Designing a minibinder against 7,8-dihydroneopterin aldolase

The target was 7,8-dihydroneopterin aldolase.

Target sequence: MQDKVFIRQLQVNTIIGVFDFEKQAKQPLFFDVDMLTDFAKAAQSDNVDDVVDYAKVSARIIAHCEATQVELLETLAEQLATIILSEFAVSQVILRISKPQAVLEAQTVGIEIMRKKQS

Starting binder sequence: DEKEERKKLYRYLIFLIDEYLERAGPNTGRRLKYILQLMRINDVIEDEEEYRYLMELVDYMSNEEALEMLREVKKYLEELIRQ

This is the structural model for those sequences.
Amino acid sequence: MQDKVFIRQLQVNTIIGVFDFEKQAKQPLFFDVDMLTDFAKAAQSDNVDDVVDYAKVSARIIAHCEATQVELLETLAEQLATIILSEFAVSQVILRISKPQAVLEAQTVGIEIMRKKQS
Amino acid sequence: DEKEERKKLYRYLIFLIDEYLERAGPNTGRRLKYILQLMRINDVIEDEEEYRYLMELVDYMSNEEALEMLREVKKYLEELIRQ
Repeated sequence: MQDKVFIRQLQVNTIIGVFDFEKQAKQPLFFDVDMLTDFAKAAQSDNVDDVVDYAKVSARIIAHCEATQVELLETLAEQLATIILSEFAVSQVILRISKPQAVLEAQTVGIEIMRKKQS
Repeated sequence: DEKEERKKLYRYLIFLIDEYLERAGPNTGRRLKYILQLMRINDVIEDEEEYRYLMELVDYMSNEEALEMLREVKKYLEELIRQ
């Protein structure tokens, strides 16, 4: 088991969806992110520069959603996983995107992907 | 054509309200809260204190009261379209 930095229920208000009417309003999406990383260096150095900064990751997710309009949650998740693995010291990311309003009978629905850094 | 883009937003919110009214059930309060949330996110409700008051008020509503408020919100959005 590897250590992780996590984000839970990050709310991002964004335009997403296939239909033209969905493109008329921002809707809330909720992100759960697990970022597998090694804490050993940070624990020895006590240096903030040696940890994955969940505030910077959160800001990066928000900025990406604001800059990009995609139709599918799967596409958004793939883009964000690539960004997290390439821009942060993360060996593996587990990313869940939830749309709590999409199915009236469900409390929430969504997708979850897992991606590992290649090389 | 910002005014016309805003009317598209109002029509979308009305569409959602109509779907919720057609399929009303024990989740009507939750659906009303979602409409209010969208209205706040998209600046139809601009006052944060008013938004928080309305969200709290929904917690005390019966299912029938929430249905009636959905109808009142629809009428309000229809008035905005006519402006």

All structures and binding outcomes here are predictions from modelled interfaces, not measurements.

The first trial changed the binder's Asn27 to Trp and Gln37 to Glu. The modelled interaction was essentially unchanged. Trp27, in a loop, only brushed the target's Leu104 and Glu105, while Glu37, in the second helix, grazed the target's Gln11 and Pro28 as glutamine had. The starting design was kept.

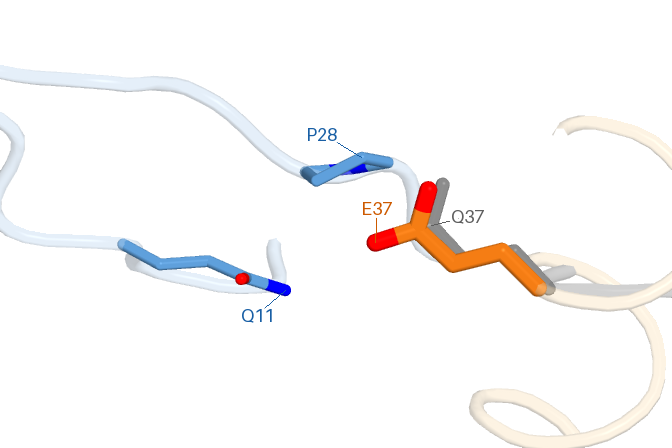
Binder Gln37 to Glu near target Gln11 and Pro28, with the old side chain gray, the new one orange and target residues blue. Only one of the repeated predictions is pictured each time, with dashes for its possible hydrogen bonds; a bond that most other predictions lack is treated as absent in the text.

The second trial combined Asn27 to Val, Arg31 to Leu and Asn42 to Tyr. The predicted interaction got weaker, and the binder could not be placed reliably. In the second helix, Arg31 had rested on the target's Leu104, and Asn42 had hydrogen-bonded to the backbone of the target's Lys26. Tyrosine may have been too long to preserve that bond.

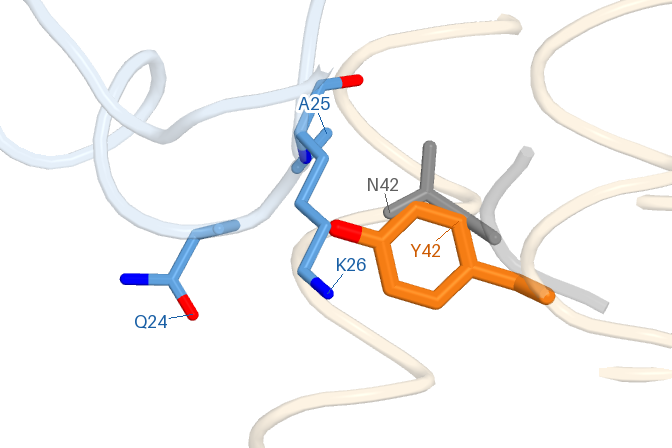
Asn42 to Tyr, laid onto the earlier design's pose, beside target Gln24, Ala25 and Lys26.

Glu5 to Asp, Asn27 to Asp and Arg30 to Lys came next, and made little difference to predicted binding. Neither aspartate held a steady contact. Arg30, in the second helix, had hydrogen-bonded to the backbone of the target's Ala106 and Gln107, whereas Lys30 merely skimmed the target's Gln101. The contacts did not explain why this loss was tolerated.

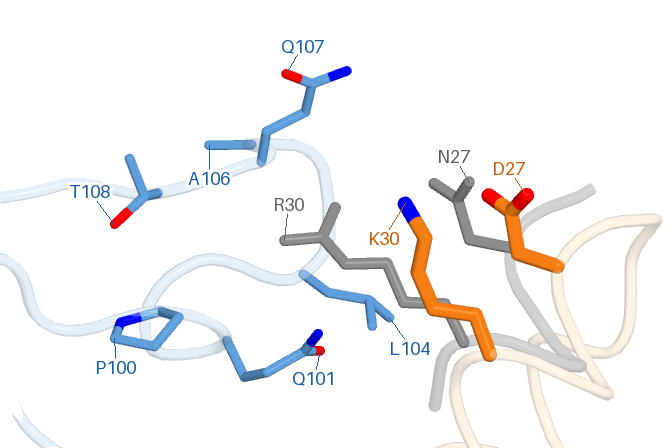
Arg30 to Lys and Asn27 to Asp near target Gln101, Leu104, Ala106 and Gln107.

The fourth trial paired Glu5 to Lys with Arg30 to Lys. The modelled interaction held level. Position 5, in the first helix, lost only a faint contact with the target's Gln24. Lys30 this time bonded to the backbone of the target's Leu104 and Ala106, suggesting that its amino group could replace arginine as a hydrogen-bond donor.

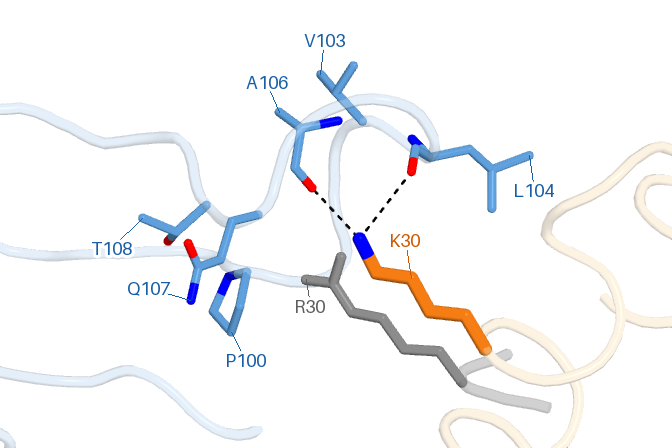
Arg30 to Lys beside target Leu104, Ala106 and Gln107.

Tyr20 to Phe, Arg31 to Ile and Tyr34 to Arg together weakened the modelled interaction, leaving no dependable pose. Tyr20, in the first helix, and Arg31 had both touched the target's Leu104, and Tyr34, in the second helix, had lain against the target's Pro28 and Gln101. No single mutation could be blamed.

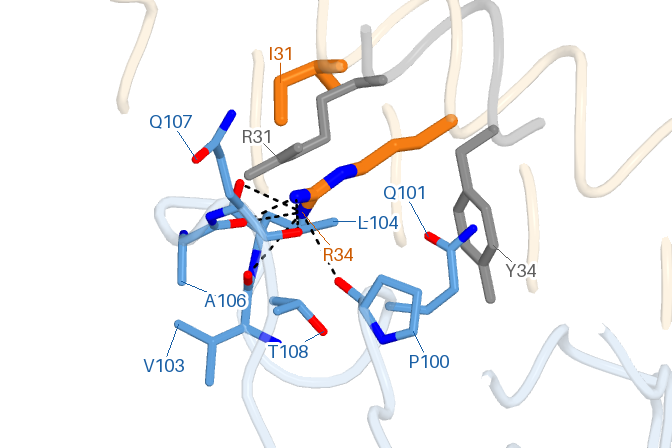
Tyr34 to Arg and Arg31 to Ile near target Pro100, Gln101 and Leu104.

The sixth trial changed Tyr12 to Gln and Phe15 to Tyr. Predicted binding got weaker, and the binder's position became uncertain. Both original rings, in the first helix, had contacted the target's Phe21, with Tyr12 also reaching its Ala25. More polar groups perhaps suited this hydrophobic patch poorly.

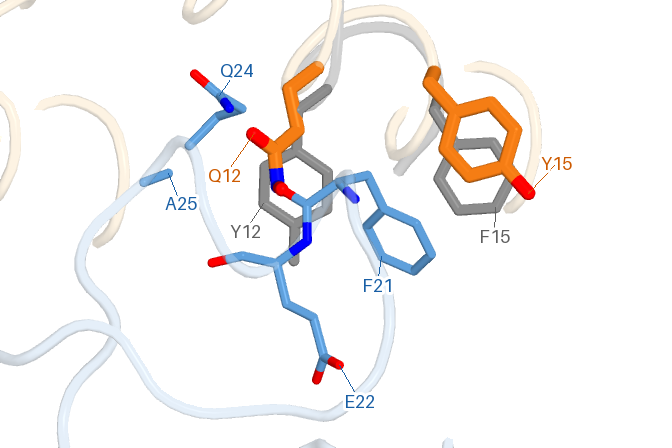
Tyr12 to Gln and Phe15 to Tyr near target Phe21, Gln24 and Ala25.

With Arg31 to Leu and Gln37 to Arg, the modelled interaction stayed about the same. Leu31 maintained the contact with the target's Leu104, so a charge there seemed unnecessary. Arg37 only grazed the target, and the binder's Arg30 gained a hydrogen bond to the target's Gln101. The starting design remained the best design so far.

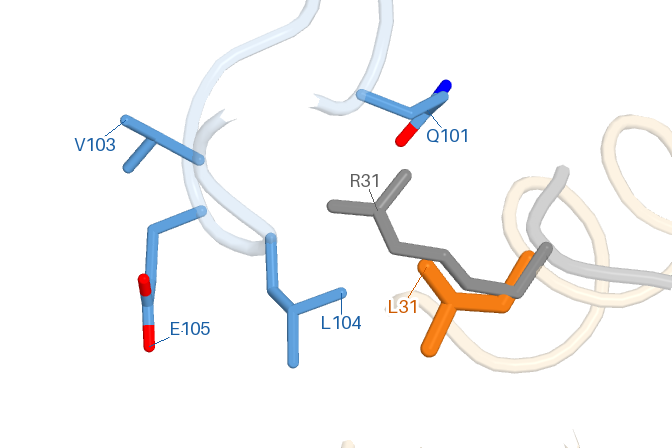
Arg31 to Leu beside target Gln101 and Leu104.

The eighth trial introduced Arg31 to Gly, Tyr34 to Gln and Glu72 to Ala. The modelled interaction got stronger. Gly31 nearly lost touch with the target's Leu104, Gln34 kept the target's Gln101 but gave up its Pro28, and position 72, in the fourth helix, made no lasting contact before or after. Meanwhile the binder's Asn27 and Arg30 settled against that leucine, and its Gln37 hydrogen-bonded to the target's Gln101. Removing bulk may have let these neighbors approach. All three mutations were carried forward.

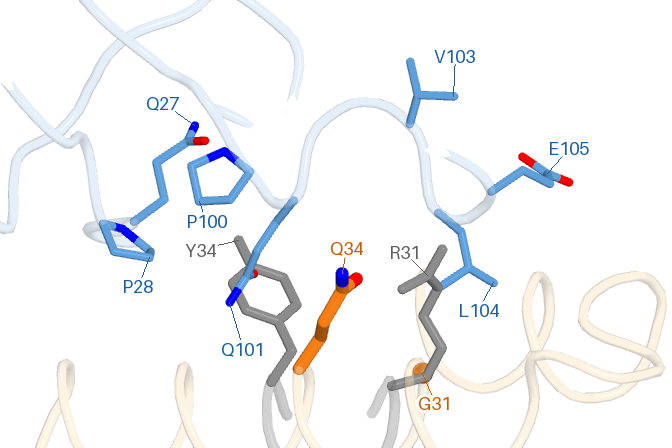
Tyr34 to Gln and Arg31 to Gly near target Pro28, Gln101 and Leu104.

Tyr20 to Leu, Gln34 to Arg and Asn42 to Ser followed. The predicted interaction became far weaker, with no trustworthy pose. The replaced residues had met the target at Leu104, Gln101 and the Lys26 backbone, respectively. Serine may have been too short for the backbone bond, though all three positions had also been mutated in earlier weakened variants.

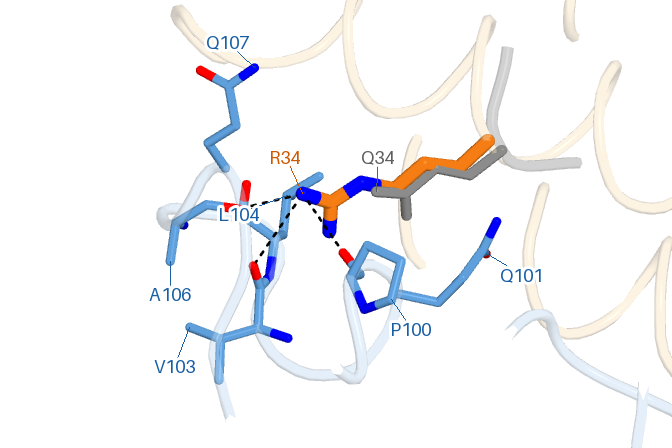
Gln34 to Arg near target Pro100, Gln101 and Leu104.

The tenth trial changed Asn27 to His and returned Gln34 to Tyr. Modelled binding weakened. His27 contacted the target's Leu104 and Glu105, and Tyr34 recovered the target's Pro28. However, the binder's Arg30 no longer packed against the target's Leu104, nor its Leu38 against the target's Gln101. The restored ring plausibly held these neighbors away, although histidine could have contributed.

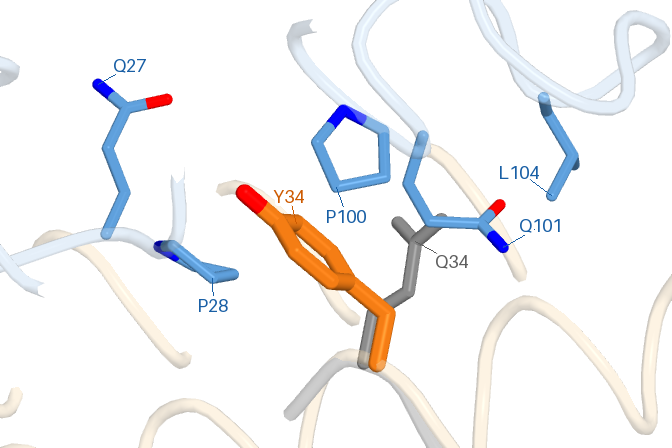
Gln34 to Tyr beside target Pro28 and Gln101.

Asn27 to Trp and Gln37 to Glu were then tried on the best design so far, and the modelled interaction strengthened. Trp27 lay across the target's Leu104 and Glu105, where asparagine had covered only the leucine. Glu37 retained the hydrogen bond to the target's Gln101, and the binder's Arg30 added one to the backbone of the target's Glu105. This pair had been neutral in the first trial, so its value apparently depended on the intervening mutations. Both were kept.

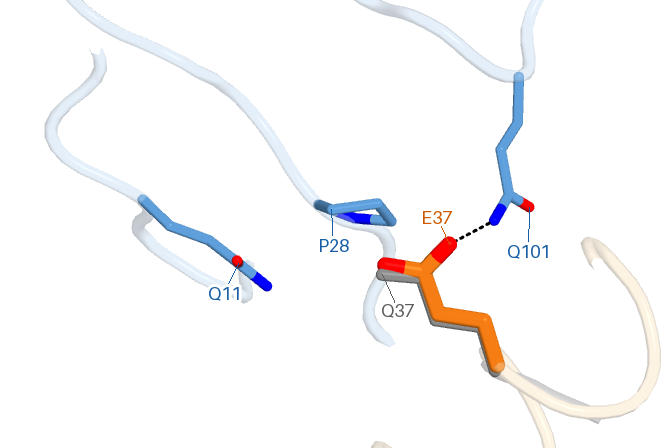
Gln37 to Glu near target Gln11, Pro28 and Gln101.

The twelfth trial combined Leu9 to Phe, Arg30 to Asn and Leu38 to Met. Predicted binding was much weaker, and no reliable complex emerged. Leu9, in the first helix, had touched the target's Ala25, and Leu38, in the second, the target's Gln27 and Gln101. Asparagine probably could not reach the target backbone from Leu104 to Ala106 as arginine had, though either leucine replacement might also have hurt.

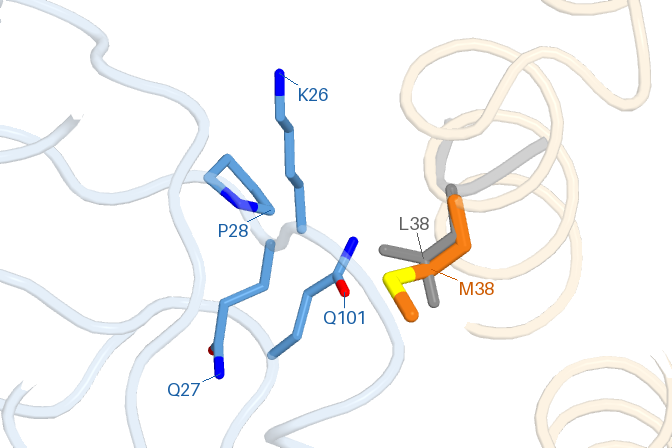
Leu38 to Met near target Gln27, Pro28 and Gln101.

Arg30 to Gln with Glu37 to Tyr greatly weakened the modelled interaction and left the pose unresolved. Both original residues had hydrogen-bonded to the target, Arg30 to the loop backbone and Glu37 to Gln101. A shorter, uncharged donor and a bulky ring may have been poor substitutes.

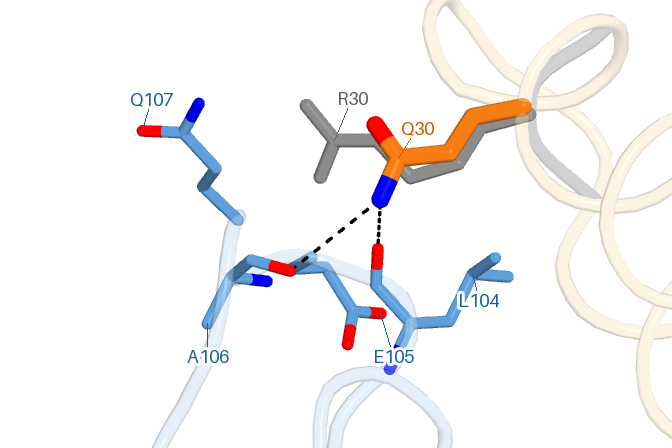
Arg30 to Gln beside target Leu104, Glu105 and Ala106.

The fourteenth trial paired Tyr12 to Ala with Arg30 to Lys. The modelled interaction got far stronger. Ala12 lost the target's Ala25 but still met its Phe21 and Gln24, and the binder's Leu16 now packed against that phenylalanine. Lys30 kept the backbone bonds to the target's Leu104 and Ala106, losing the one to its Glu105. A small nonpolar residue at position 12 may have let the helix sit closer, but the two mutations were not separated on this design. Both were carried forward.

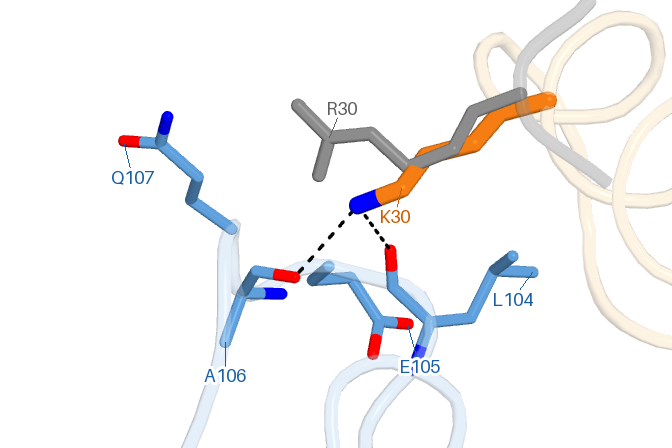
Arg30 to Lys beside target Leu104, Glu105, Ala106 and Gln107.

Ala12 to Asp, Lys30 to Phe and Leu38 to Glu made predicted binding far weaker, with no credible placement. Each could have contributed: aspartate brought charge toward the target's Phe21, phenylalanine had no side-chain donor for the target backbone, and glutamate replaced the leucine lying against the target's Gln27 and Gln101.

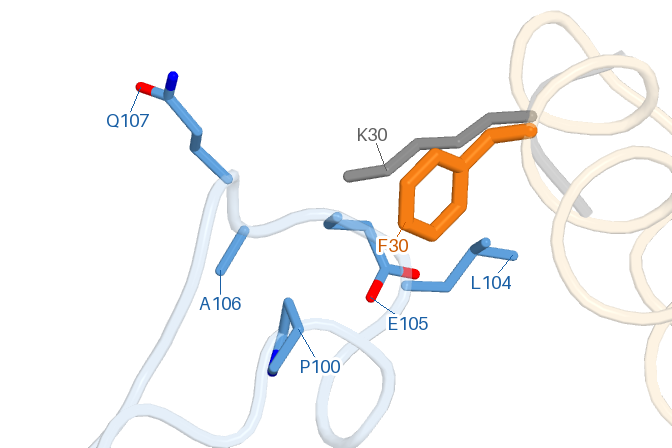
Lys30 to Phe, laid onto the earlier design's pose, near target Leu104, Ala106 and Gln107.

The sixteenth trial changed Lys30 to Ala and Gly31 to Asn. The modelled interaction weakened sharply. Ala30 had no steady contact, so both backbone bonds vanished. The binder's Asn31 and Arg23 gained packing against the target's Leu104, which apparently could not compensate, and the added bulk at position 31 may itself have interfered.

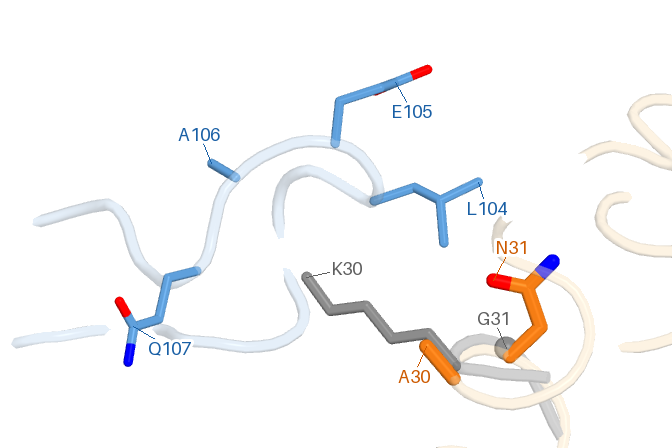
Lys30 to Ala and Gly31 to Asn near target Leu104, Glu105 and Ala106.

The best design overall came from the fourteenth trial. It carried Tyr12 to Ala, Asn27 to Trp, Arg30 to Lys, Arg31 to Gly, Tyr34 to Gln, Gln37 to Glu and Glu72 to Ala. Its interface was confidently modelled, with far stronger predicted binding than at the start.

Final binder sequence: DEKEERKKLYRALIFLIDEYLERAGPWTGKGLKQILELMRINDVIEDEEEYRYLMELVDYMSNEEALEMLRAVKKYLEELIRQ

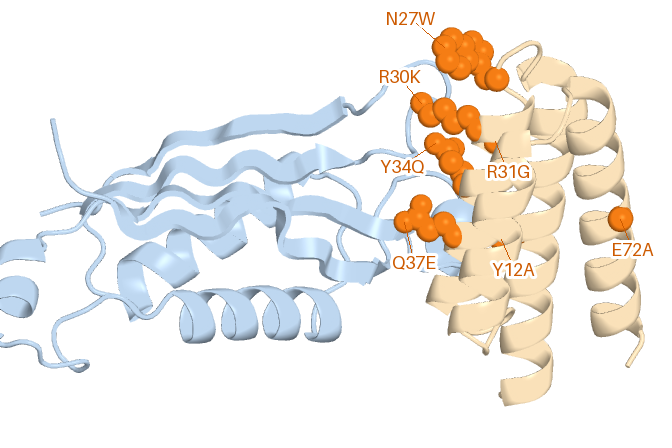
The whole final complex, with the target pale blue, the binder pale orange and side chains that differ from the start as orange spheres.

The predictions favored a nonpolar face against the target's Phe21, formed by the binder's small Ala12 with Phe15 and Leu16. At the target's Leu104 loop, they favored the binder's aromatic Tyr20 and Trp27, plus a long, positively charged donor at position 30 to reach the backbone. Trimming binder positions 31 and 34 to glycine and glutamine appeared to make room, with Glu37 hydrogen-bonding to the target's Gln101. The binder's hydrophobic Leu9, Leu38 and Ile41 lay along the target's Ala25 to Pro28, where the binder's Asn42 supplied a backbone hydrogen bond.

The predictions argued against polar or charged replacements facing the target's Phe21, shorter or nonpolar residues at binder position 30, tyrosine or arginine at 34, and replacing Tyr20 or Asn42. Because mutations always came in groups, these preferences remained inferences about individual positions.